User: My starting design is a nanobody against a PepSY-like beta-lactamase inhibitor from Prolixibacteraceae.

Target: MDAKHFFTKLFSANKSTHTPPVVLTRFNQQFEHPLNVEWQKIGDQFEALFYKNELEHIARYAPTGEMTNLKVNLPLEQLPENIEAEAKKHGELMNVIRIENGKILKFELIVRDRQMNRYFLLISHEGEVIEKEKL

Nanobody: QVQLQESGGGLVQPGGSLRLSCIASGRTFGIRYVGWFRQVPGKERTFVSGIRWSGDSTYYVNSVKGRFTISRDRAKNTVYLQMNSLKPEDTAVYYCAATSIGRSGPYWGQGTQVTVSS

Predicted structure:
Amino acid sequence: MDAKHFFTKLFSANKSTHTPPVVLTRFNQQFEHPLNVEWQKIGDQFEALFYKNELEHIARYAPTGEMTNLKVNLPLEQLPENIEAEAKKHGELMNVIRIENGKILKFELIVRDRQMNRYFLLISHEGEVIEKEKL
Amino acid sequence: QVQLQESGGGLVQPGGSLRLSCIASGRTFGIRYVGWFRQVPGKERTFVSGIRWSGDSTYYVNSVKGRFTISRDRAKNTVYLQMNSLKPEDTAVYYCAATSIGRSGPYWGQGTQVTVSS
Repeated sequence: MDAKHFFTKLFSANKSTHTPPVVLTRFNQQFEHPLNVEWQKIGDQFEALFYKNELEHIARYAPTGEMTNLKVNLPLEQLPENIEAEAKKHGELMNVIRIENGKILKFELIVRDRQMNRYFLLISHEGEVIEKEKL
Repeated sequence: QVQLQESGGGLVQPGGSLRLSCIASGRTFGIRYVGWFRQVPGKERTFVSGIRWSGDSTYYVNSVKGRFTISRDRAKNTVYLQMNSLKPEDTAVYYCAATSIGRSGPYWGQGTQVTVSS
């Protein structure tokens, strides 16, 4: 595979200056007093990166104004105990992201083992490890 | 979020060398790929070199192979681009960029100017 082609596609996301009014309206209805809001267009969807209550949020919207995904970077102590227990089998917890996609809840975690290797974990709300990737 | 800061640009004669640095801060533990891109006024950014954070795989556009070397220092959260045998056509603003687990789009630095002229 041509390295130029691979990296150009990997880094092709565009800052959005033309977010639809219906998306902006829905965003402001769903999140009161968001800080440092940045918008991106990703495919046919729009993402807001912002802070609320000192926590980083990423909210993704269809052009119709429907929120299709929400990620929140949580303090480590807010990880549910069953998820934390599973994560600790893989290493020391470094980062917690809660993901909502409709009614489906998952957790993206970063852990670090004793050899200082870092791993991404995707874990269901029931505690099942869906993905593990060395970082 | 990840913040990237480039440094090491400047003015250099043809045949000279520069070393660019890109320091990452913030939530860096999820970084997967880091790349260097360059842009001349009026044109789009183009790929120069990239590195996979895990496993040390390195990548180059053909026009810089043998002249440029990408490397990283995990302890310092820093990526380097050693640029040797510089040519006037290497003149551009050089940007560092990174992808990370948990964010859909890349993070970009502010850029550092490299000027190669007699």

How does it sit?

Advisor: Every structure and binding outcome here is computed, not measured. Numbering runs sequentially along each chain, without an antibody scheme.

The binder's Tyr33, Phe37, Phe47, Tyr59, Ala97, Thr99, Pro106 and Trp108 cover a target helix bearing Phe7, Leu10 and Phe11. CDR1 and CDR3 also reach the target's strands, and binder arginines form salt bridges with target Glu56 and Glu133.

User: What does Arg52Asp/Gly102Tyr do to the binder?

Advisor: Arg52 in CDR2 pairs with target Glu133, while Gly102 in CDR3 skims the strands. Predicted binding is about the same, so the start remains the working design. Asp52 has no stable partner, but Tyr102 hydrogen-bonds to target Lys71 and Asn95 and lies against Ile97, Glu108 and Ile110. That gain may offset the lost salt bridge.

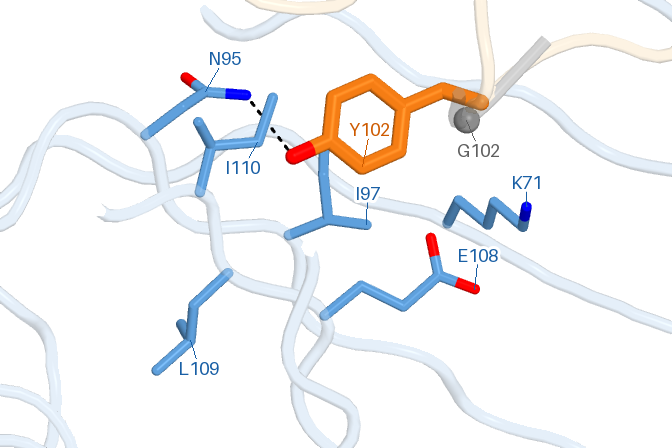
Gly102Tyr near target Lys71, Asn95 and Ile97, with the old side chain gray, the new one orange and target residues blue. Only one of the repeated predictions is pictured each time, with dashes for its possible hydrogen bonds; the text goes by what most predictions agree on, which may be fewer bonds.

User: And Arg27Lys/Tyr33Phe/Ile101Ala?

Advisor: In CDR1, Arg27 bonds to target Glu56 and Asn73, and Tyr33 rests on the helix. Ile101 in CDR3 meets target Phe120 and Leu135. The variant ranks worse and cannot be placed reliably. Arginine's branched tip or tyrosine's hydroxyl may matter, but neither is tested alone.

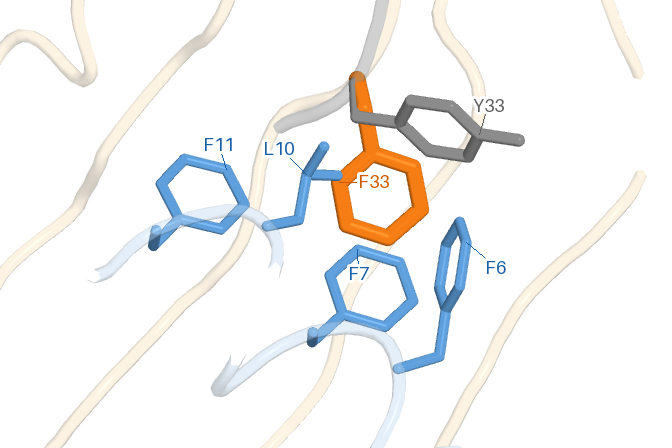
Tyr33Phe laid onto the earlier pose, beside target Phe6, Phe7 and Leu10.

User: What about Ala97Leu/Arg103Gln?

Advisor: Both are in CDR3, where Ala97 sits against target Phe11 and Arg103 grazes the strands. The pair is expected to hurt. Its placement is uncertain, though leucine could crowd a space that suits a methyl group.

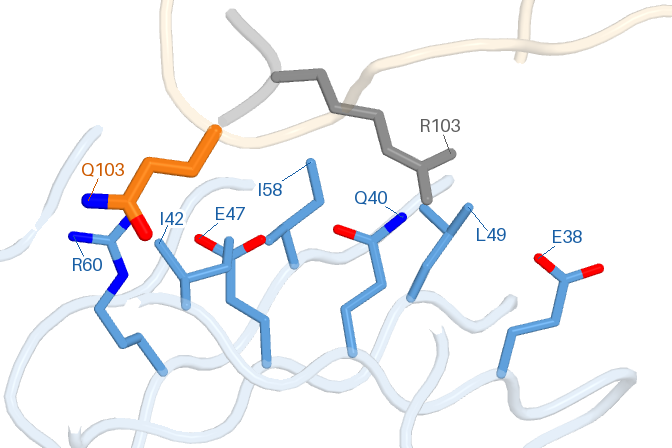
Arg103Gln laid onto the earlier pose, near target Glu38, Gln40, Leu49 and Ile58.

User: How does Gly30Ala/Ala98Ile/Ile101Ala fare?

Advisor: Gly30 in CDR1 brushes target Ile110 and Leu135, Ala98 in CDR3 brushes target Phe11, and Ile101 contacts target Phe120 and Leu135. This variant is predicted to bind better and becomes the working design. Ala30 settles against target Ile110, Ala101 keeps both partners, and Ile98 stays peripheral. Binder Arg52 and Gly102 gain hydrogen bonds to target Lys134 and Lys71, respectively. The loops may seat more closely, but no single swap can take the credit.

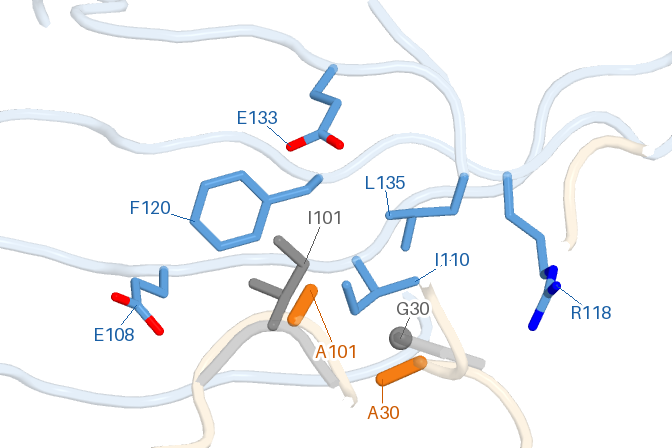
Ile101Ala and Gly30Ala with target Ile110, Phe120 and Leu135.

User: What happens with Trp53Leu/Arg103Gly?

Advisor: Trp53 in CDR2 only grazes target Arg118, but Arg103 now pairs with target Glu56 and lies along Ile58. Predicted binding is much weaker, with no dependable pose. Glycine cannot make that salt bridge and may also loosen the loop.

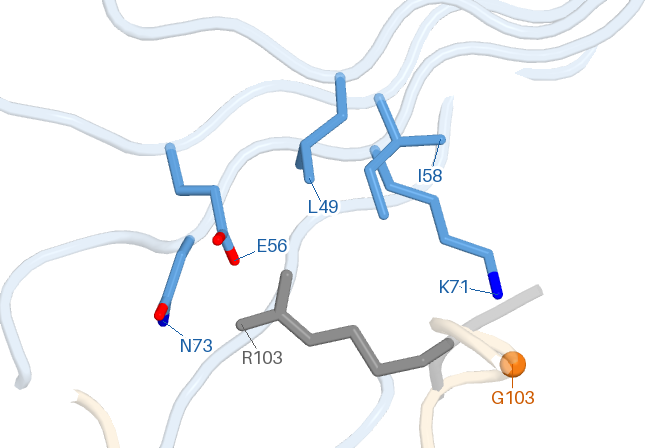
Arg103Gly laid onto the earlier pose, near target Glu56 and Ile58.

User: And Val34Tyr/Tyr59Phe/Arg103Asn?

Advisor: Val34 in CDR1 hardly reaches the helix, Tyr59 in CDR2 covers target Ala3 and Phe7, and Arg103 pairs with target Glu56. This ranks worse. Tyr34 and Phe59 keep the old contacts, but Asn103 loses the salt bridge, and binder Ser104 loses its hydrogen bonds to target Glu47 and Arg60. Those polar losses are a likely cause.

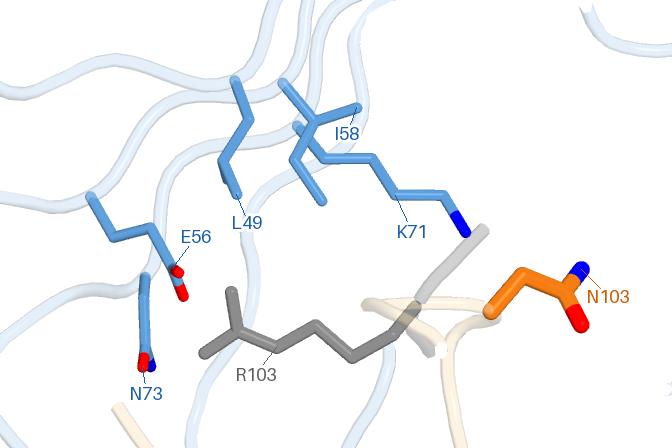
Arg103Asn with target Glu56, Ile58 and Lys71.

User: What of Ile31Lys/Tyr33Leu/Tyr59Gln?

Advisor: Ile31 in CDR1 lies near target Arg118 and Leu135, and both tyrosines touch target Phe7. The variant is predicted to bind far worse, and its pose is unresolved. Removing two rings plausibly leaves the aromatic helix poorly covered.

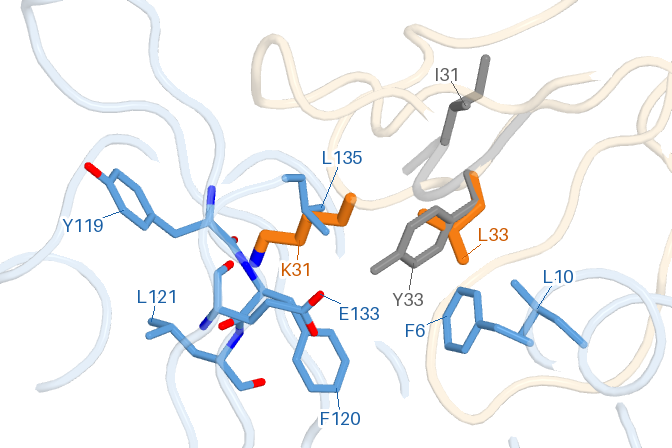
Tyr33Leu and Ile31Lys laid onto the earlier pose, with target Phe6, Leu10 and Leu135.

User: How about Gly102Leu/Gly105Ala?

Advisor: In CDR3, the Gly102 backbone bonds to target Lys71, and Gly105 sits loosely near target Ala13 and Gln40. The pair is predicted to be helpful and is carried forward. Leu102 trades that bond for contact with target Asn95, while Ala105 touches little. Binder Phe29 gains target Met94, though Ala101 leaves target Phe120. Replacing two flexible glycines may steady the loop.

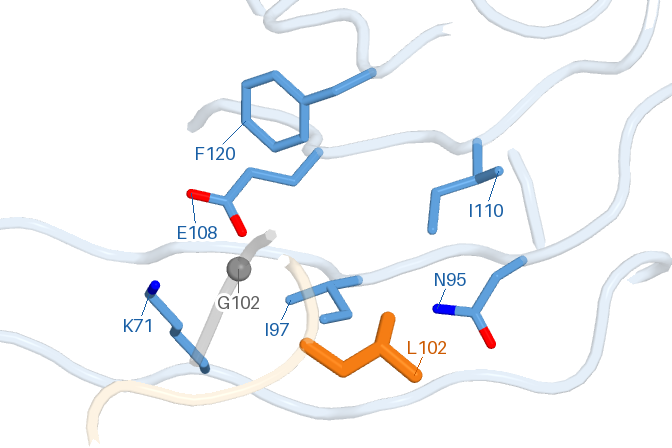
Gly102Leu among target Lys71, Asn95 and Ile97.

User: What does Phe29Tyr/Ile98Ala/Ala105Gly do?

Advisor: Phe29 in CDR1 lies against target Met94, Asn95, Ile110 and Arg118, while the other two make only glancing contact. Predicted binding is weaker. Tyr29 keeps a backbone bond to target Arg118 but no longer packs against it. The contacts otherwise explain little, and the two reversions may make CDR3 less stable.

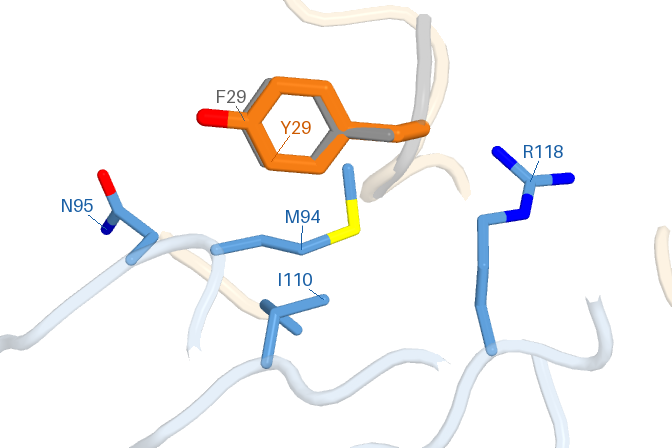
Phe29Tyr with target Met94, Asn95, Ile110 and Arg118.

User: And Gly35Met/Arg52Trp/Tyr59Asn?

Advisor: Gly35 in CDR1 is near target Phe11, Arg52 bonds to the backbone of target Lys134, and Tyr59 covers target Ala3 and Phe7. The set is expected to hurt badly. Met35 reaches target Phe7, but Trp52 finds no stable partner, Asn59 almost leaves the helix, and binder Tyr33 and Phe47 lose some helix contact. Methionine may be wedging the surfaces apart.

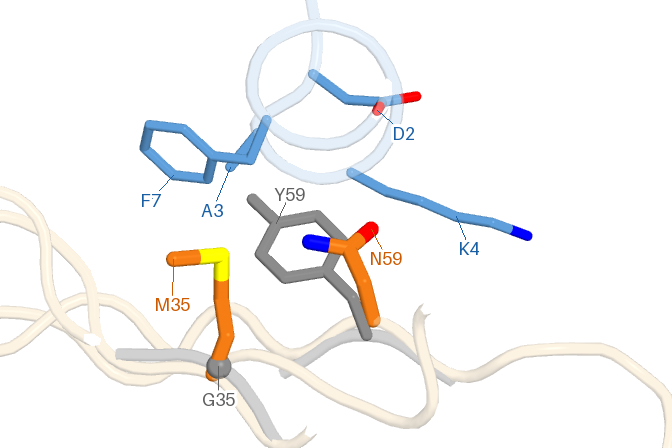
Tyr59Asn and Gly35Met near target Ala3 and Phe7, with the old binder laid onto the new pose.

User: What about Ile31Phe/Gly50Ala?

Advisor: Ile31 just reaches target Leu135, and Gly50 in CDR2 just reaches target Phe7. This ranks better, and both swaps join the working design. Ala50 now presses on target Phe7, while Phe31 remains marginal. The added methyl may fill a small gap, although neither swap is isolated and some contact with target Ala3, Phe6 and Arg118 is lost.

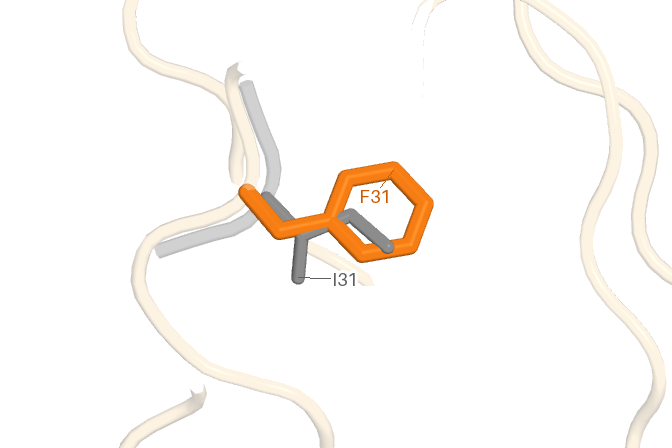
Ile31Phe, with no target residue close enough to draw.

User: How does Phe29Tyr/Arg52Lys/Gly55Asp compare?

Advisor: Phe29 rests on target Met94, Asn95 and Ile110, Arg52 bonds to target Lys134, and Gly55 in CDR2 has no lasting contact. Predicted binding is stronger, so all three are kept. Tyr29 hydrogen-bonds to target Asn95 and lies against Arg118 in place of a backbone bond. Lys52 and Asp55 have no steady partners. The hydroxyl may contribute, but the same swap appeared in a weaker variant without that Asn95 bond, so context seems to matter.

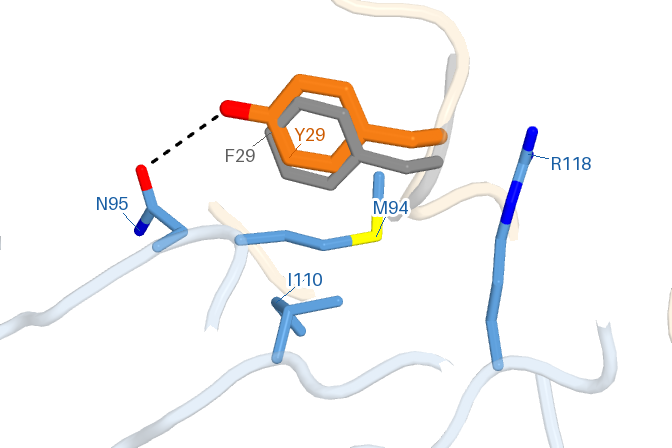
Phe29Tyr beside target Met94, Asn95, Ile110 and Arg118.

User: And Tyr29Thr/Gly35Ser/Ala50Thr?

Advisor: Tyr29 spans the patch around target Asn95, while Gly35 and Ala50 face the helix. The variant is predicted to bind much worse. Thr29 retains only target Met94, probably being too short to cover the patch. Ser35 and Thr50 touch target Phe11 and Phe7, respectively, but burying hydroxyls there may be costly.

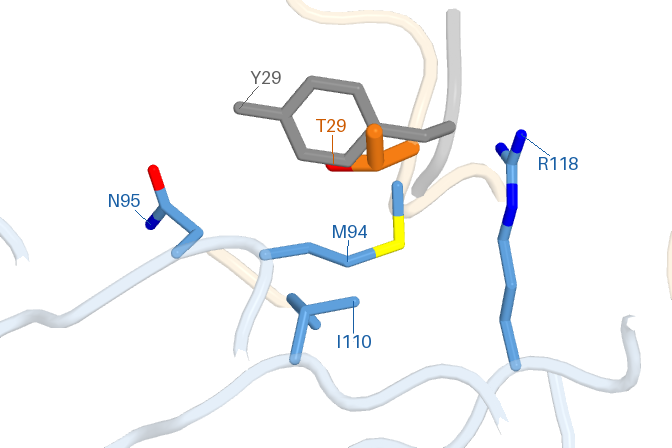
Tyr29Thr with target Met94, Asn95, Ile110 and Arg118.

User: What happens with Tyr29Phe/Tyr59Lys/Ala97Ser?

Advisor: Tyr29 bonds to target Asn95, Tyr59 touches target Phe7, and Ala97 touches target Phe11. This ranks far worse and yields no trustworthy pose. Phe29 served in earlier working designs, so the polar replacements facing the helix are likelier culprits.

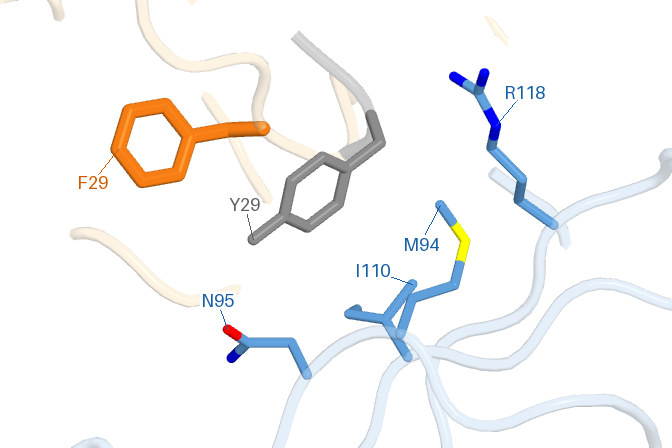
Tyr29Phe laid onto the earlier pose, near target Met94 and Asn95.

User: What of Thr28Glu/Ser104Arg/Ala105Phe?

Advisor: Thr28 in CDR1 skims target Arg118. Ser104 touches target Ile42 and bonds to Glu47 and Arg60, and Ala105 meets target Gln40. The combination is predicted to be very harmful. Glu28 touches little, and although Phe105 spreads across the strands, Arg104 loses serine's bonds and puts positive charge beside target Arg60. Binder Arg27 also loses its salt bridge. Repulsion and lost bonds probably outweigh the extra packing.

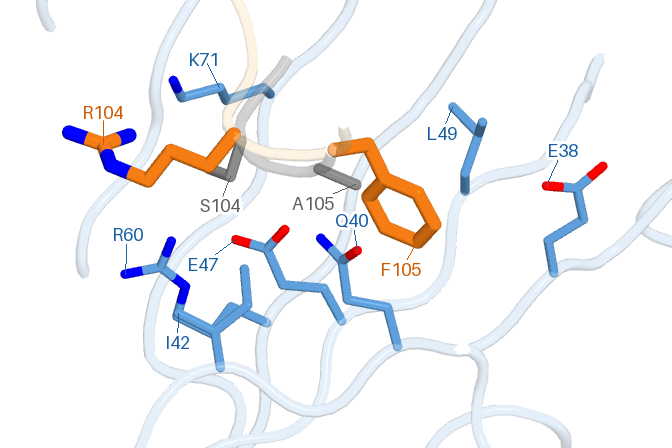
Ala105Phe and Ser104Arg among target Gln40, Glu47, Leu49 and Arg60.

User: How about Ala97Tyr/Ser104Asn?

Advisor: Ala97 fits against target Phe11, and Ser104 links target Glu47 and Arg60. Predicted binding is far weaker. Tyr97 loses target Phe11 and merely grazes Phe7, while Asn104 keeps target Ile42 but neither hydrogen bond. Both sites seem to prefer their compact originals.

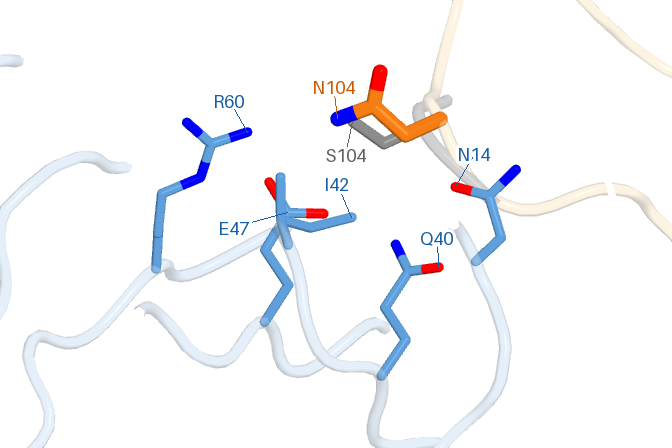
Ser104Asn with target Ile42, Glu47 and Arg60.

User: And Ser54Tyr/Leu102Tyr?

Advisor: Ser54 in CDR2 lies against target Lys134 and Leu135, and Leu102 against target Asn95. The pair ranks much worse. Tyr54 bonds to target Arg118 and Tyr102 contacts the strands broadly, but binder Tyr29 loses target Met94 and Arg118. The new rings may displace CDR1. Since Tyr102 appeared earlier in a neutral variant, it cannot simply be blamed.

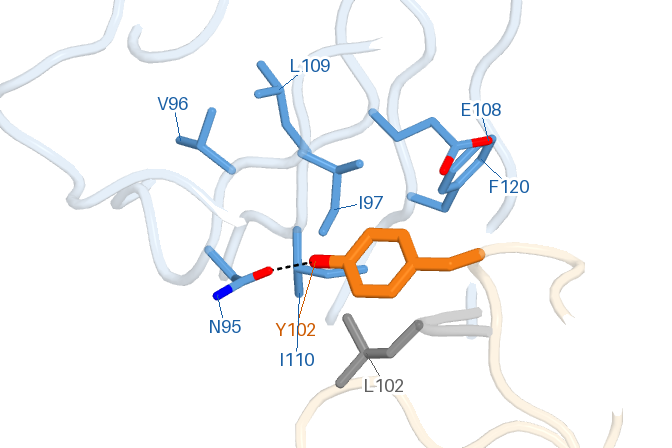
Leu102Tyr among target Asn95, Ile97, Glu108, Ile110 and Phe120.

User: What does Tyr33Met/Tyr59Asn/Pro106Val do?

Advisor: Tyr33 covers target Phe7, Leu10 and Phe11, Tyr59 meets target Phe7, and Pro106 in CDR3 meets target Phe11 and Ala13. These swaps are expected to hurt greatly. The pose shifts, with Met33 moving toward target Ala3 and Phe6, Val106 onto target Leu10, and Asn59 nearly out of contact. The rigid rings probably help hold the helix in register.

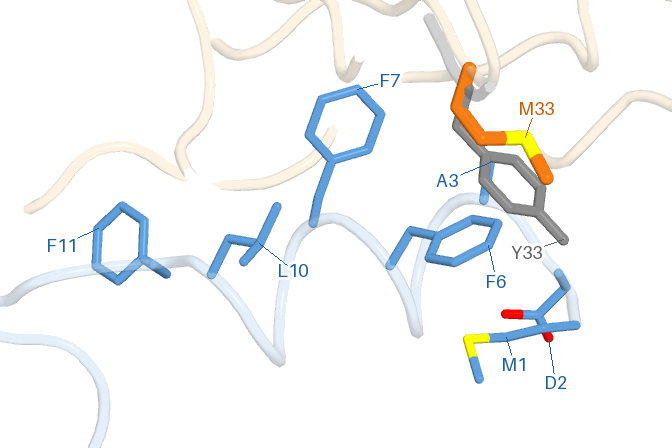
Tyr33Met along target Ala3, Phe6, Phe7, Leu10 and Phe11.

User: Which design is best overall?

Advisor: The working design, with Phe29Tyr/Gly30Ala/Ile31Phe/Gly50Ala/Arg52Lys/Gly55Asp/Ala98Ile/Ile101Ala/Gly102Leu/Gly105Ala, is predicted to bind far better than the start, and its interface is modelled with confidence.

Its sequence: QVQLQESGGGLVQPGGSLRLSCIASGRTYAFRYVGWFRQVPGKERTFVSAIKWSDDSTYYVNSVKGRFTISRDRAKNTVYLQMNSLKPEDTAVYYCAITSALRSAPYWGQGTQVTVSS

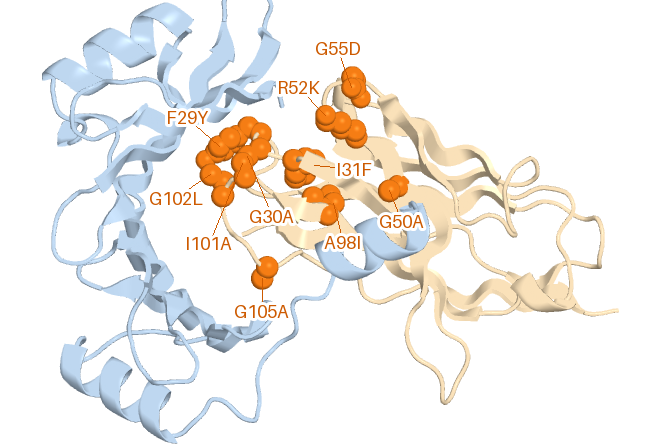
The final complex, with the target pale blue, the binder pale orange and side chains that differ from the start as orange spheres.

User: So what does this target want from a binder?

Advisor: The swaps came in groups, so individual preferences are inferences. Around target Phe7, Leu10 and Phe11, the predictions favor a hydrophobic cradle of binder rings: Tyr33, Phe37, Phe47, Tyr59, Pro106 and Trp108. Between them they favor small residues, as in Gly35, Ala50 and Ala97.

On the strands, they favor an aromatic binder residue 29 over target Met94, Asn95 and Ile110, and a compact Ser104 bonding to target Glu47 and Arg60. They also favor keeping binder Arg27 and Arg103, which can pair with target Glu56, and Arg32 opposite target Glu133. Modest nonpolar replacements for glycine at binder positions 30, 102 and 105 accompany better predicted binding.

They disfavor stripping rings from the cradle, putting bulky or polar groups in its small positions, and placing positive charge beside target Arg60. Extra contacts from a large side chain do not appear to make up for disturbing these anchors.